Reading substitutions in a minibinder against a cupin domain

The starting design is a helical minibinder of 84 residues, modelled against a cupin type-2 domain-containing protein from Desulfovibrio subterraneus. It lays its second helix across a site made mostly of loops. All structures and outcomes here come from computational prediction, not measurement, and real binding may differ.

Target sequence: MLNNPFLNSHIALADADICCSEVSWNPHPAFTGVALRHMVTSGHTQGRFSIHLVRVDPGCVLETHNHPDNWEFHSVVSGSARCELDGRITEYAAGVCGVMPQGVAHKVVAGDDGVFILATFVPALL

Starting design: GRRKLKNKPFLEKALEELRKTPDKNELQAKMQLSYAMNIAKGRERGKVSEKQVEAAKKILEKVIKKYPDSFYAEVAKKLLEELR

The two are predicted to dock like this:
């Protein structure tokens, strides 16, 4: 059972809440079976960081890529995957984290139940 | 290979301005443009395949088709020129 408390919870801002269930899923432009909820965006943080809930469907792949201008932090929420970070392999499960340095290639292969990852970008991606 | 971005200052400023735009504008278009820019920068550094460049071109064509006469389309056309 894939427990993901970020689907229906809230994000507290200084003077408002973001209702997570109202944040739309956006298909990844390039990778089939990958979608993102853009939870915290540039407008919320004056461009300092952004946070996205990433869903990779069972057996789907967040194919090898890098971010030329952003550091990325993965917090695995639920499910399972195999992360390749510049040749090193980490088994993703709830509570595992990954640090993706700017410009460093990484790939995420979702397991049989898929994976949810909370991805933080510094500076903001969107 | 590597190919230097000819319009890099314009493209970086345009993407910065798009990030400031209220969310009533399509977040998907912003994500599509951000992805394609990352591919273009990756090619500048020799870190992307021709398959990734071709995929980025198709994504940019979709932006132009869906949002004609918009700033999203203007940025997409410039990025497409860079990737040719």
């Amino acid at each position: 059972m894939l427990n993901n408390p970020f689907l229906n919870s809230h994000i507290a801002l200084a003077d408002a809440d973001i209702c997570c269930s109202e944040v739309s899923w956006n298909p990844h432009p390039a990778f089939t079976g990958v979608a993102l909820r853009h939870m915290v965006t540039s407008g919320h943080t004056q461009g300092r960081f952004s946070i996205h809930l990433v869903r990779v469907d069972p057996g789907c792949v967040l194919e090898t890529h890098n971010h030329p201008d952003n550091w990325e932090f993965h917090s695995v929420v639920s499910g399972s995957a195999r992360c390749e970070l510049d040749g090193r392999i980490t088994e993703y499960a709830a509570g595992v984290c990954g640090v993706m340095p700017q410009g460093v290639a990484h790939k995420v292969v979702a397991g049989d139940d898929g994976v949810f990852i909370l991805a933080t970008f510094v500076p903001a991606l969107l | 290979g590597r190919r230097k971005l000819k319009n890099k200052p314009f493209l970086e400023k345009a993407l910065e301005e798009l990030r400031k735009t209220p969310d009533k504008n399509e977040l998907q278009a912003k994500m599509q443009l951000s992805y394609a820019m990352n591919i273009a920068k990756g090619r500048e550094r020799g870190k992307v395949s021709e398959k990734q460049v071709e995929a980025a071109k198709k994504i940019l064509e979709k932006v132009i088709k869906k949002y004609p006469d918009s700033f999203y389309a203007e940025v997409a056309k410039k990025l497409l020129e860079e990737l040719r």

Along binder helix 2, L27 rests on target H38, Q28 hydrogen-bonds to the backbone of target P27, and M31, Q32 and Y35 gather around target P29. Further along, N38 and K41 meet target P68, and K41 forms a salt bridge with target D69. R19 from helix 1 and I59 from helix 3 flank these contacts. Each trial is compared with the parent sequence, the best design up to that point.

Trial 1 makes M31Q in helix 2, where methionine lies against target H28, P29, L36 and L126. The modelled interaction gets weaker. Glutamine gains a hydrogen bond to target H38 but loses H28 and L36, suggesting that a polar amide is a poor exchange for nonpolar packing here.

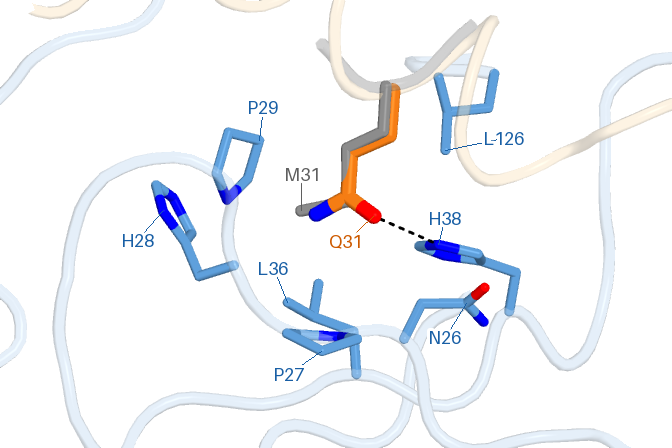
M31Q near target P29, L36, H38 and L126, with the old side chain gray, the new one orange and target residues blue. These views use one predicted model apiece and draw its polar contacts as dashes; a bond that most other predictions lack is treated as absent in the text.

Trial 2 is L5F/Q28D/Q32K. Loop residue L5 has no lasting target contact, while Q28 bonds to the backbone of target P27 and Q32 leans on target P29. The variant ranks worse. F5 stays out of contact, K32 only grazes P29, and D28 loses the hydrogen bond. Aspartate is shorter than glutamine and cannot donate such a bond, a plausible cause, though the three substitutions are not separated.

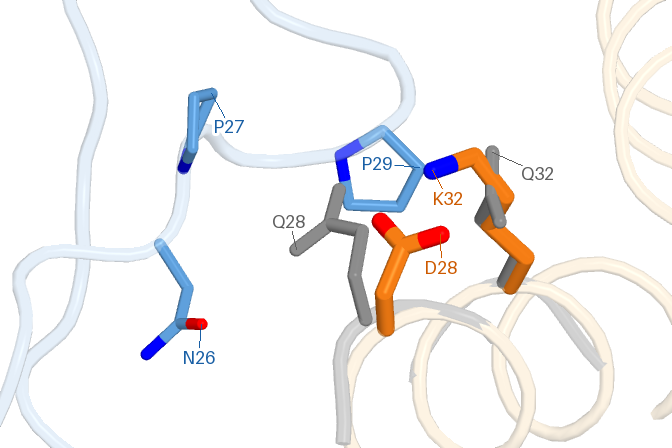
Q28D and Q32K beside target P27 and P29.

Trial 3 combines Y35F/N38D/V53I. Y35 covers target H28, P29 and A30, N38 touches target P68, and V53 in helix 3 makes no consistent contact. The set is predicted to be beneficial and becomes the parent sequence. F35 adds target F31 to its neighbors, D38 adds a hydrogen bond to target H67, and I53 remains uninvolved. A fully nonpolar ring and a carboxylate facing histidine could both help.

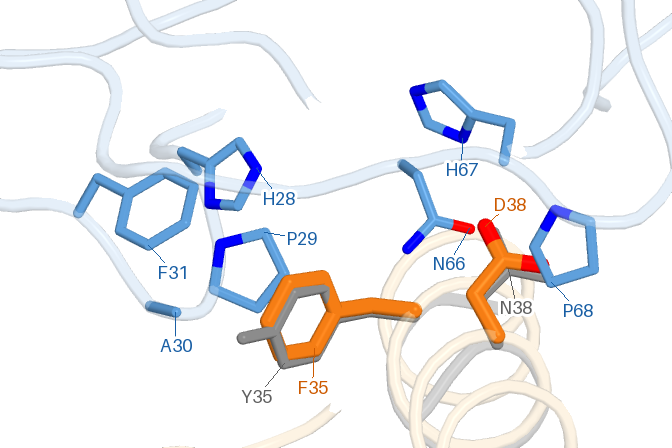
Y35F and N38D with target H28 to F31, H67 and P68.

In trial 4, R19A/K24R/Q32M, the original R19 lies on target L126, loop residue K24 is free of the target, and Q32 meets target P29. The prediction is deleterious. M32 keeps its contact and R24 gains none, but A19 merely skims target S42, G43 and L126. A hydrogen bond from binder Q52 to the backbone of target T64 also disappears. Losing arginine's reach may be part of the cost.

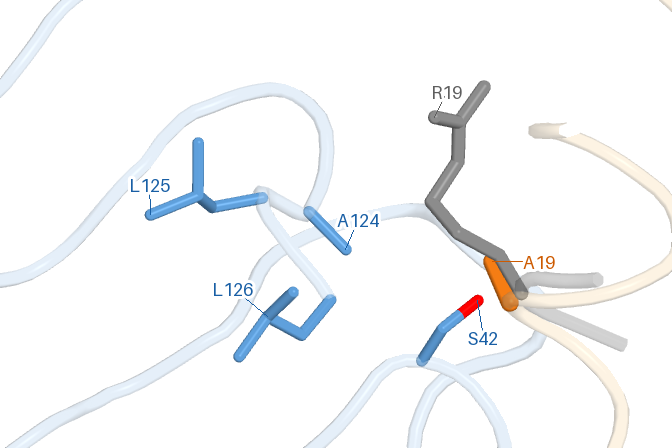
R19A near target S42 and L126.

Trial 5 tests I59F in helix 3, where isoleucine sits against target P29 and A30. The modelled interaction gets much weaker. Phenylalanine touches the same two residues, so the contacts do not explain the drop, though the ring may be too bulky.

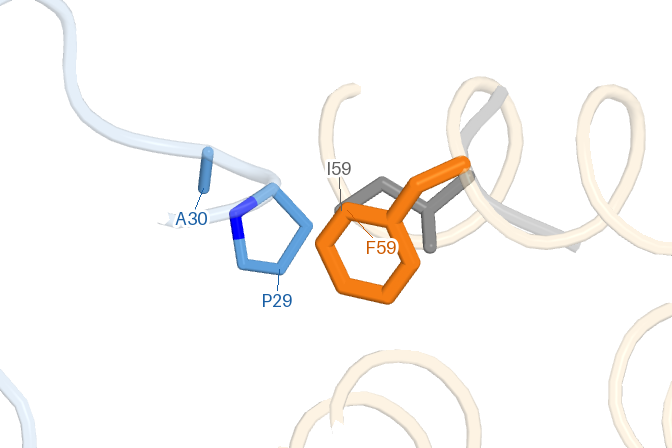
I59F beside target P29 and A30.

Trial 6, D38P, replaces the aspartate that bonds to target H67 and touches P68. It ranks far worse, and the model finds no reliable placement for the binder. Proline cannot make that side-chain bond and lacks the backbone NH a helix needs, so it probably distorts helix 2.

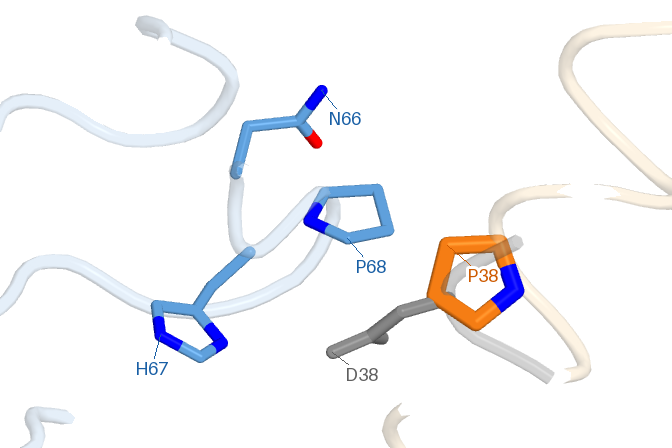
D38P near target H67 and P68.

Trial 7 makes R19G, replacing the side chain that rests on target L126. This is predicted to be deleterious. Glycine only brushes target S42, and the binder shifts position. As with alanine earlier, the likely problem is lost reach, and glycine may also loosen helix 1.

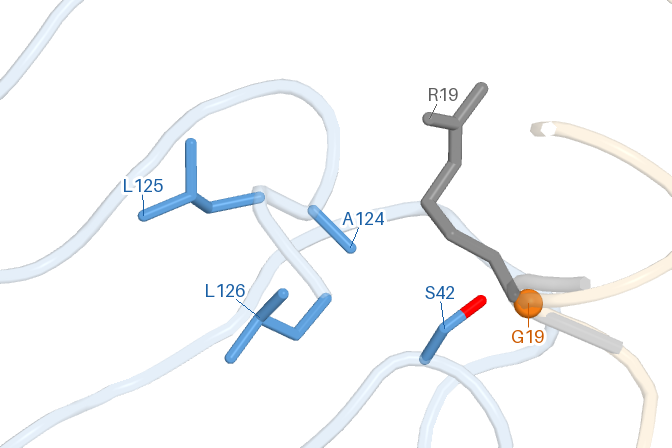
R19G near target S42 and L126.

Trial 8 brings together M31G/K41Q/R45E in helix 2. M31 contacts target P29, L36 and L126, K41 touches target P68 and pairs with D69, and R45 has no stable partner. The modelled interaction is much weaker, with no dependable binding arrangement. Removing a nonpolar side chain and a salt bridge together probably costs too much, but their shares are unknown.

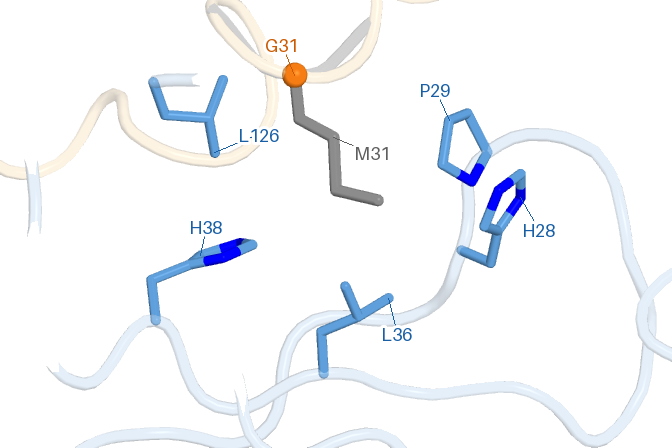
M31G laid onto the earlier design's pose, near target P29, L36 and L126.

Trial 9 is K30G/F35M/Q52K. K30 grazes target L126, F35 spans target H28 to F31, and Q52 bonds to the backbone of target T64. The result ranks far worse, and the binder's position becomes uncertain. A glycine within the helix, loss of the flat ring and loss of the amide are all possible causes.

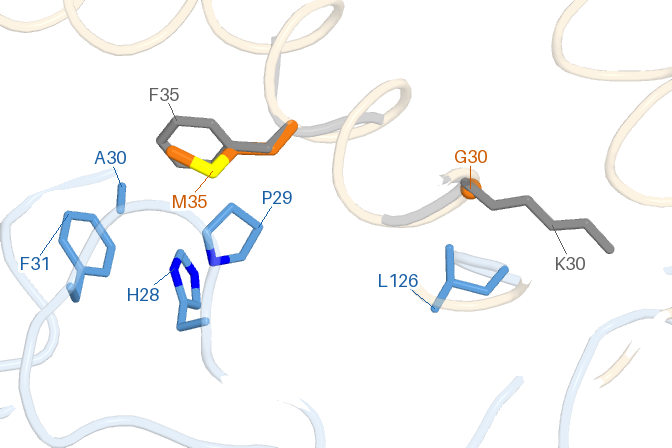
F35M and K30G with target H28 to F31 and L126.

Trial 10 introduces G42N in helix 2, where glycine scarcely reaches target P68. The modelled interaction gets stronger, and N42 joins the parent sequence. Asparagine settles against P68 and hydrogen-bonds to target N66, apparently filling vacant space with a suitable polar group.

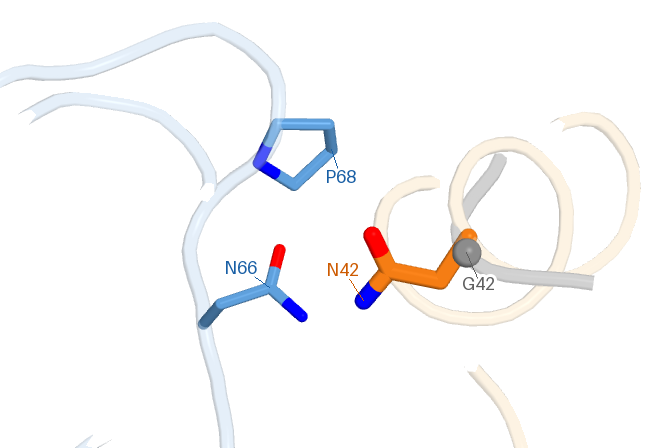
G42N beside target N66 and P68.

Trial 11 makes F35Y/D38T/K47P. F35 covers target H28, P29 and A30, D38 engages target H67 and P68, and loop residue K47 lightly touches target N66 and G103. The combination is predicted to be deleterious. Y35 keeps the ring's contacts, but T38 loses the H67 bond and P47 is out of contact. Binder N42 also leaves P68, and Q52 loses its bond to target T64. The damage seems to center on this polar end of the site.

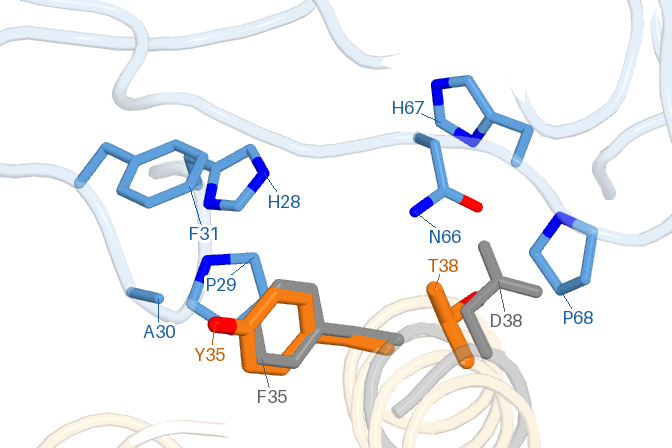
F35Y and D38T with target H28 to F31, H67 and P68.

In trial 12, L27K/S34E/K41M, L27 starts on target H38, S34 just reaches target L125 and L126, and K41 meets target P68 and D69. The variant ranks far worse and cannot be placed with confidence. It puts charges near leucines and a histidine ring while removing the salt bridge, and any of these changes could be responsible.

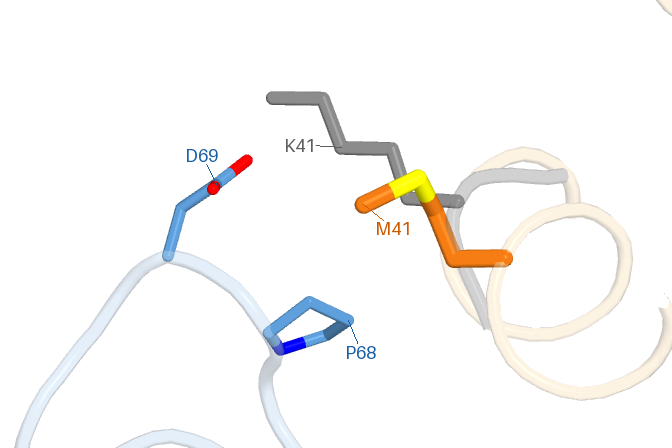
K41M near target P68 and D69.

Trial 13 tests M31L, with methionine touching target H28, P29, L36 and L126. The substitution is predicted to be neutral and is not kept. Leucine retains only P29 and L126, but binder R19 gains a backbone hydrogen bond to target S42, and binder E12 no longer sits near the like charge of target D69. These shifts may offset the loss, and leucine, unlike glutamine, keeps the position nonpolar.

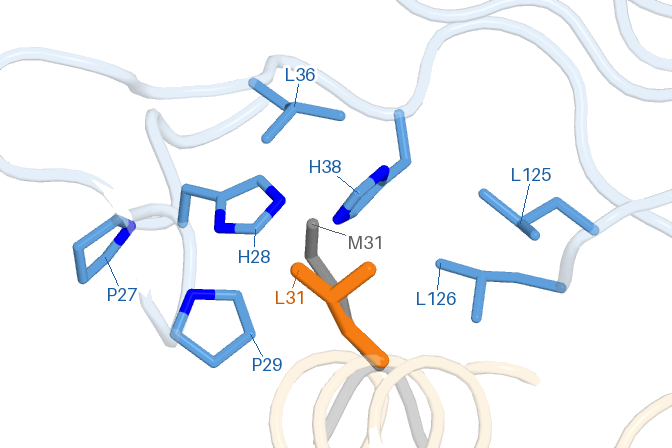
M31L among target H28, P29, L36 and L126.

Trial 14 makes E82D in helix 4, at a residue with no regular target contact. The ranking is essentially unchanged, and the parent sequence stays. Aspartate keeps the charge and likewise touches nothing on the target.

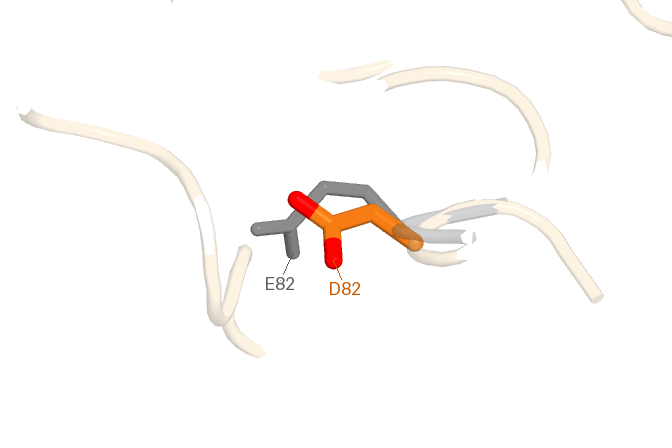
E82D, with no target residue close enough to draw.

Trial 15 is L27W in helix 2, where leucine touches only target H38. It ranks better and is carried forward. Tryptophan spreads over target N26, H38 and T41, while binder M31 trades target H28 and L126 for N26 and H38. Binder E12 also ends up clear of target D69. The broad ring probably covers surface that leucine leaves open.

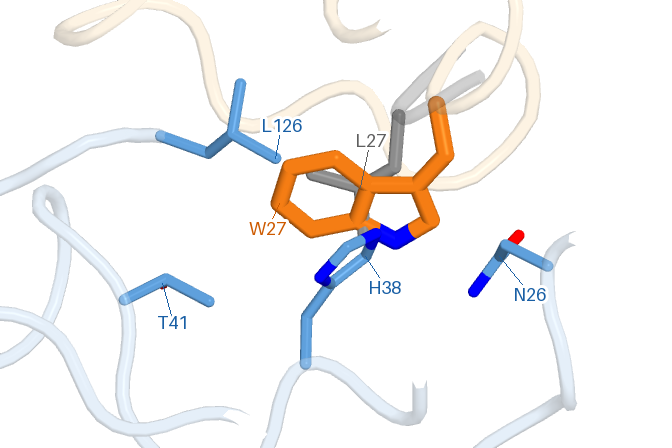
L27W with target N26, H38 and T41.

Trial 16, K24E, alters a loop residue with no persistent target contact. The predicted effect is neutral, so K24 remains. Glutamate finds no partner either, which likely explains why reversing the charge matters little.

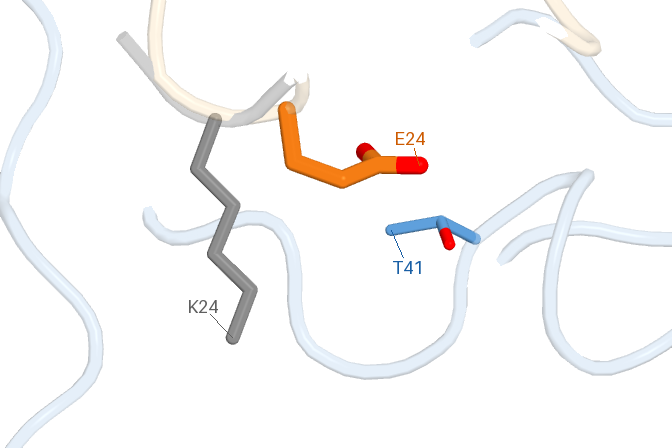
K24E near target T41.

Trial 17 combines A29V/M31L/I59V. Binder A29 makes no sustained contact, M31 touches target N26, P29 and H38, and I59 meets target P29 and A30. The modelled interaction gets weaker. V29 adds nothing, L31 touches target P29 and L126, and V59 loses A30. Binder W27 exchanges target N26 for L126, and Q32 gains target P29. Leucine may suit the tryptophan less well than methionine does, or valine may be too short at 59.

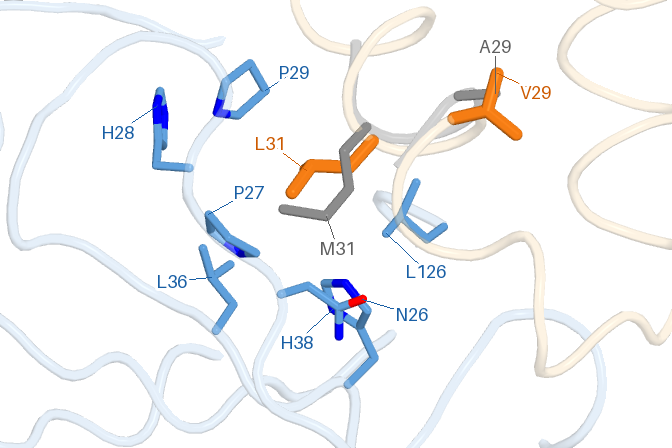
M31L and A29V with target N26, P29, H38 and L126.

The best design is therefore the parent sequence from trial 15, carrying L27W/Y35F/N38D/G42N/V53I. It ranks far better than the start, and its interface is predicted with confidence.

Final design: GRRKLKNKPFLEKALEELRKTPDKNEWQAKMQLSFAMDIAKNRERGKVSEKQIEAAKKILEKVIKKYPDSFYAEVAKKLLEELR

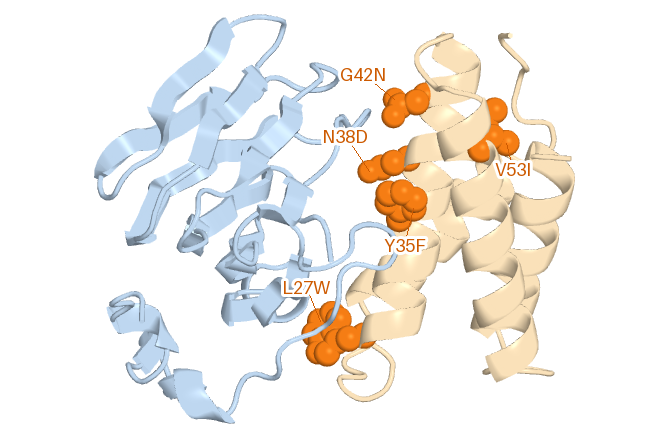
The final complex, with the target pale blue, the binder pale orange and side chains that differ from the start as orange spheres.

Against this target, the predictions favor a helix with a nonpolar end and a polar end. At the first, they favor tryptophan at binder position 27 over target N26, H38 and T41, a nonpolar residue such as methionine at 31, and an aromatic ring at 35 over target H28 to F31. At the second, the favored design pairs D38 with target H67, K41 with target D69, and N42 and R45 with target N66. Around these, it keeps Q28 and Q52 for bonds to the target backbone, the long R19 against target L126, and isoleucine at 59. The evidence for 28, 35, 41, 45 and 52 comes only from combined substitutions and is less certain.

The predictions disfavor proline in the contact helix, very small residues at 19, a polar amide at 31 and phenylalanine at 59. Substitutions at noncontacting positions such as 24 and 82 are expected to do little.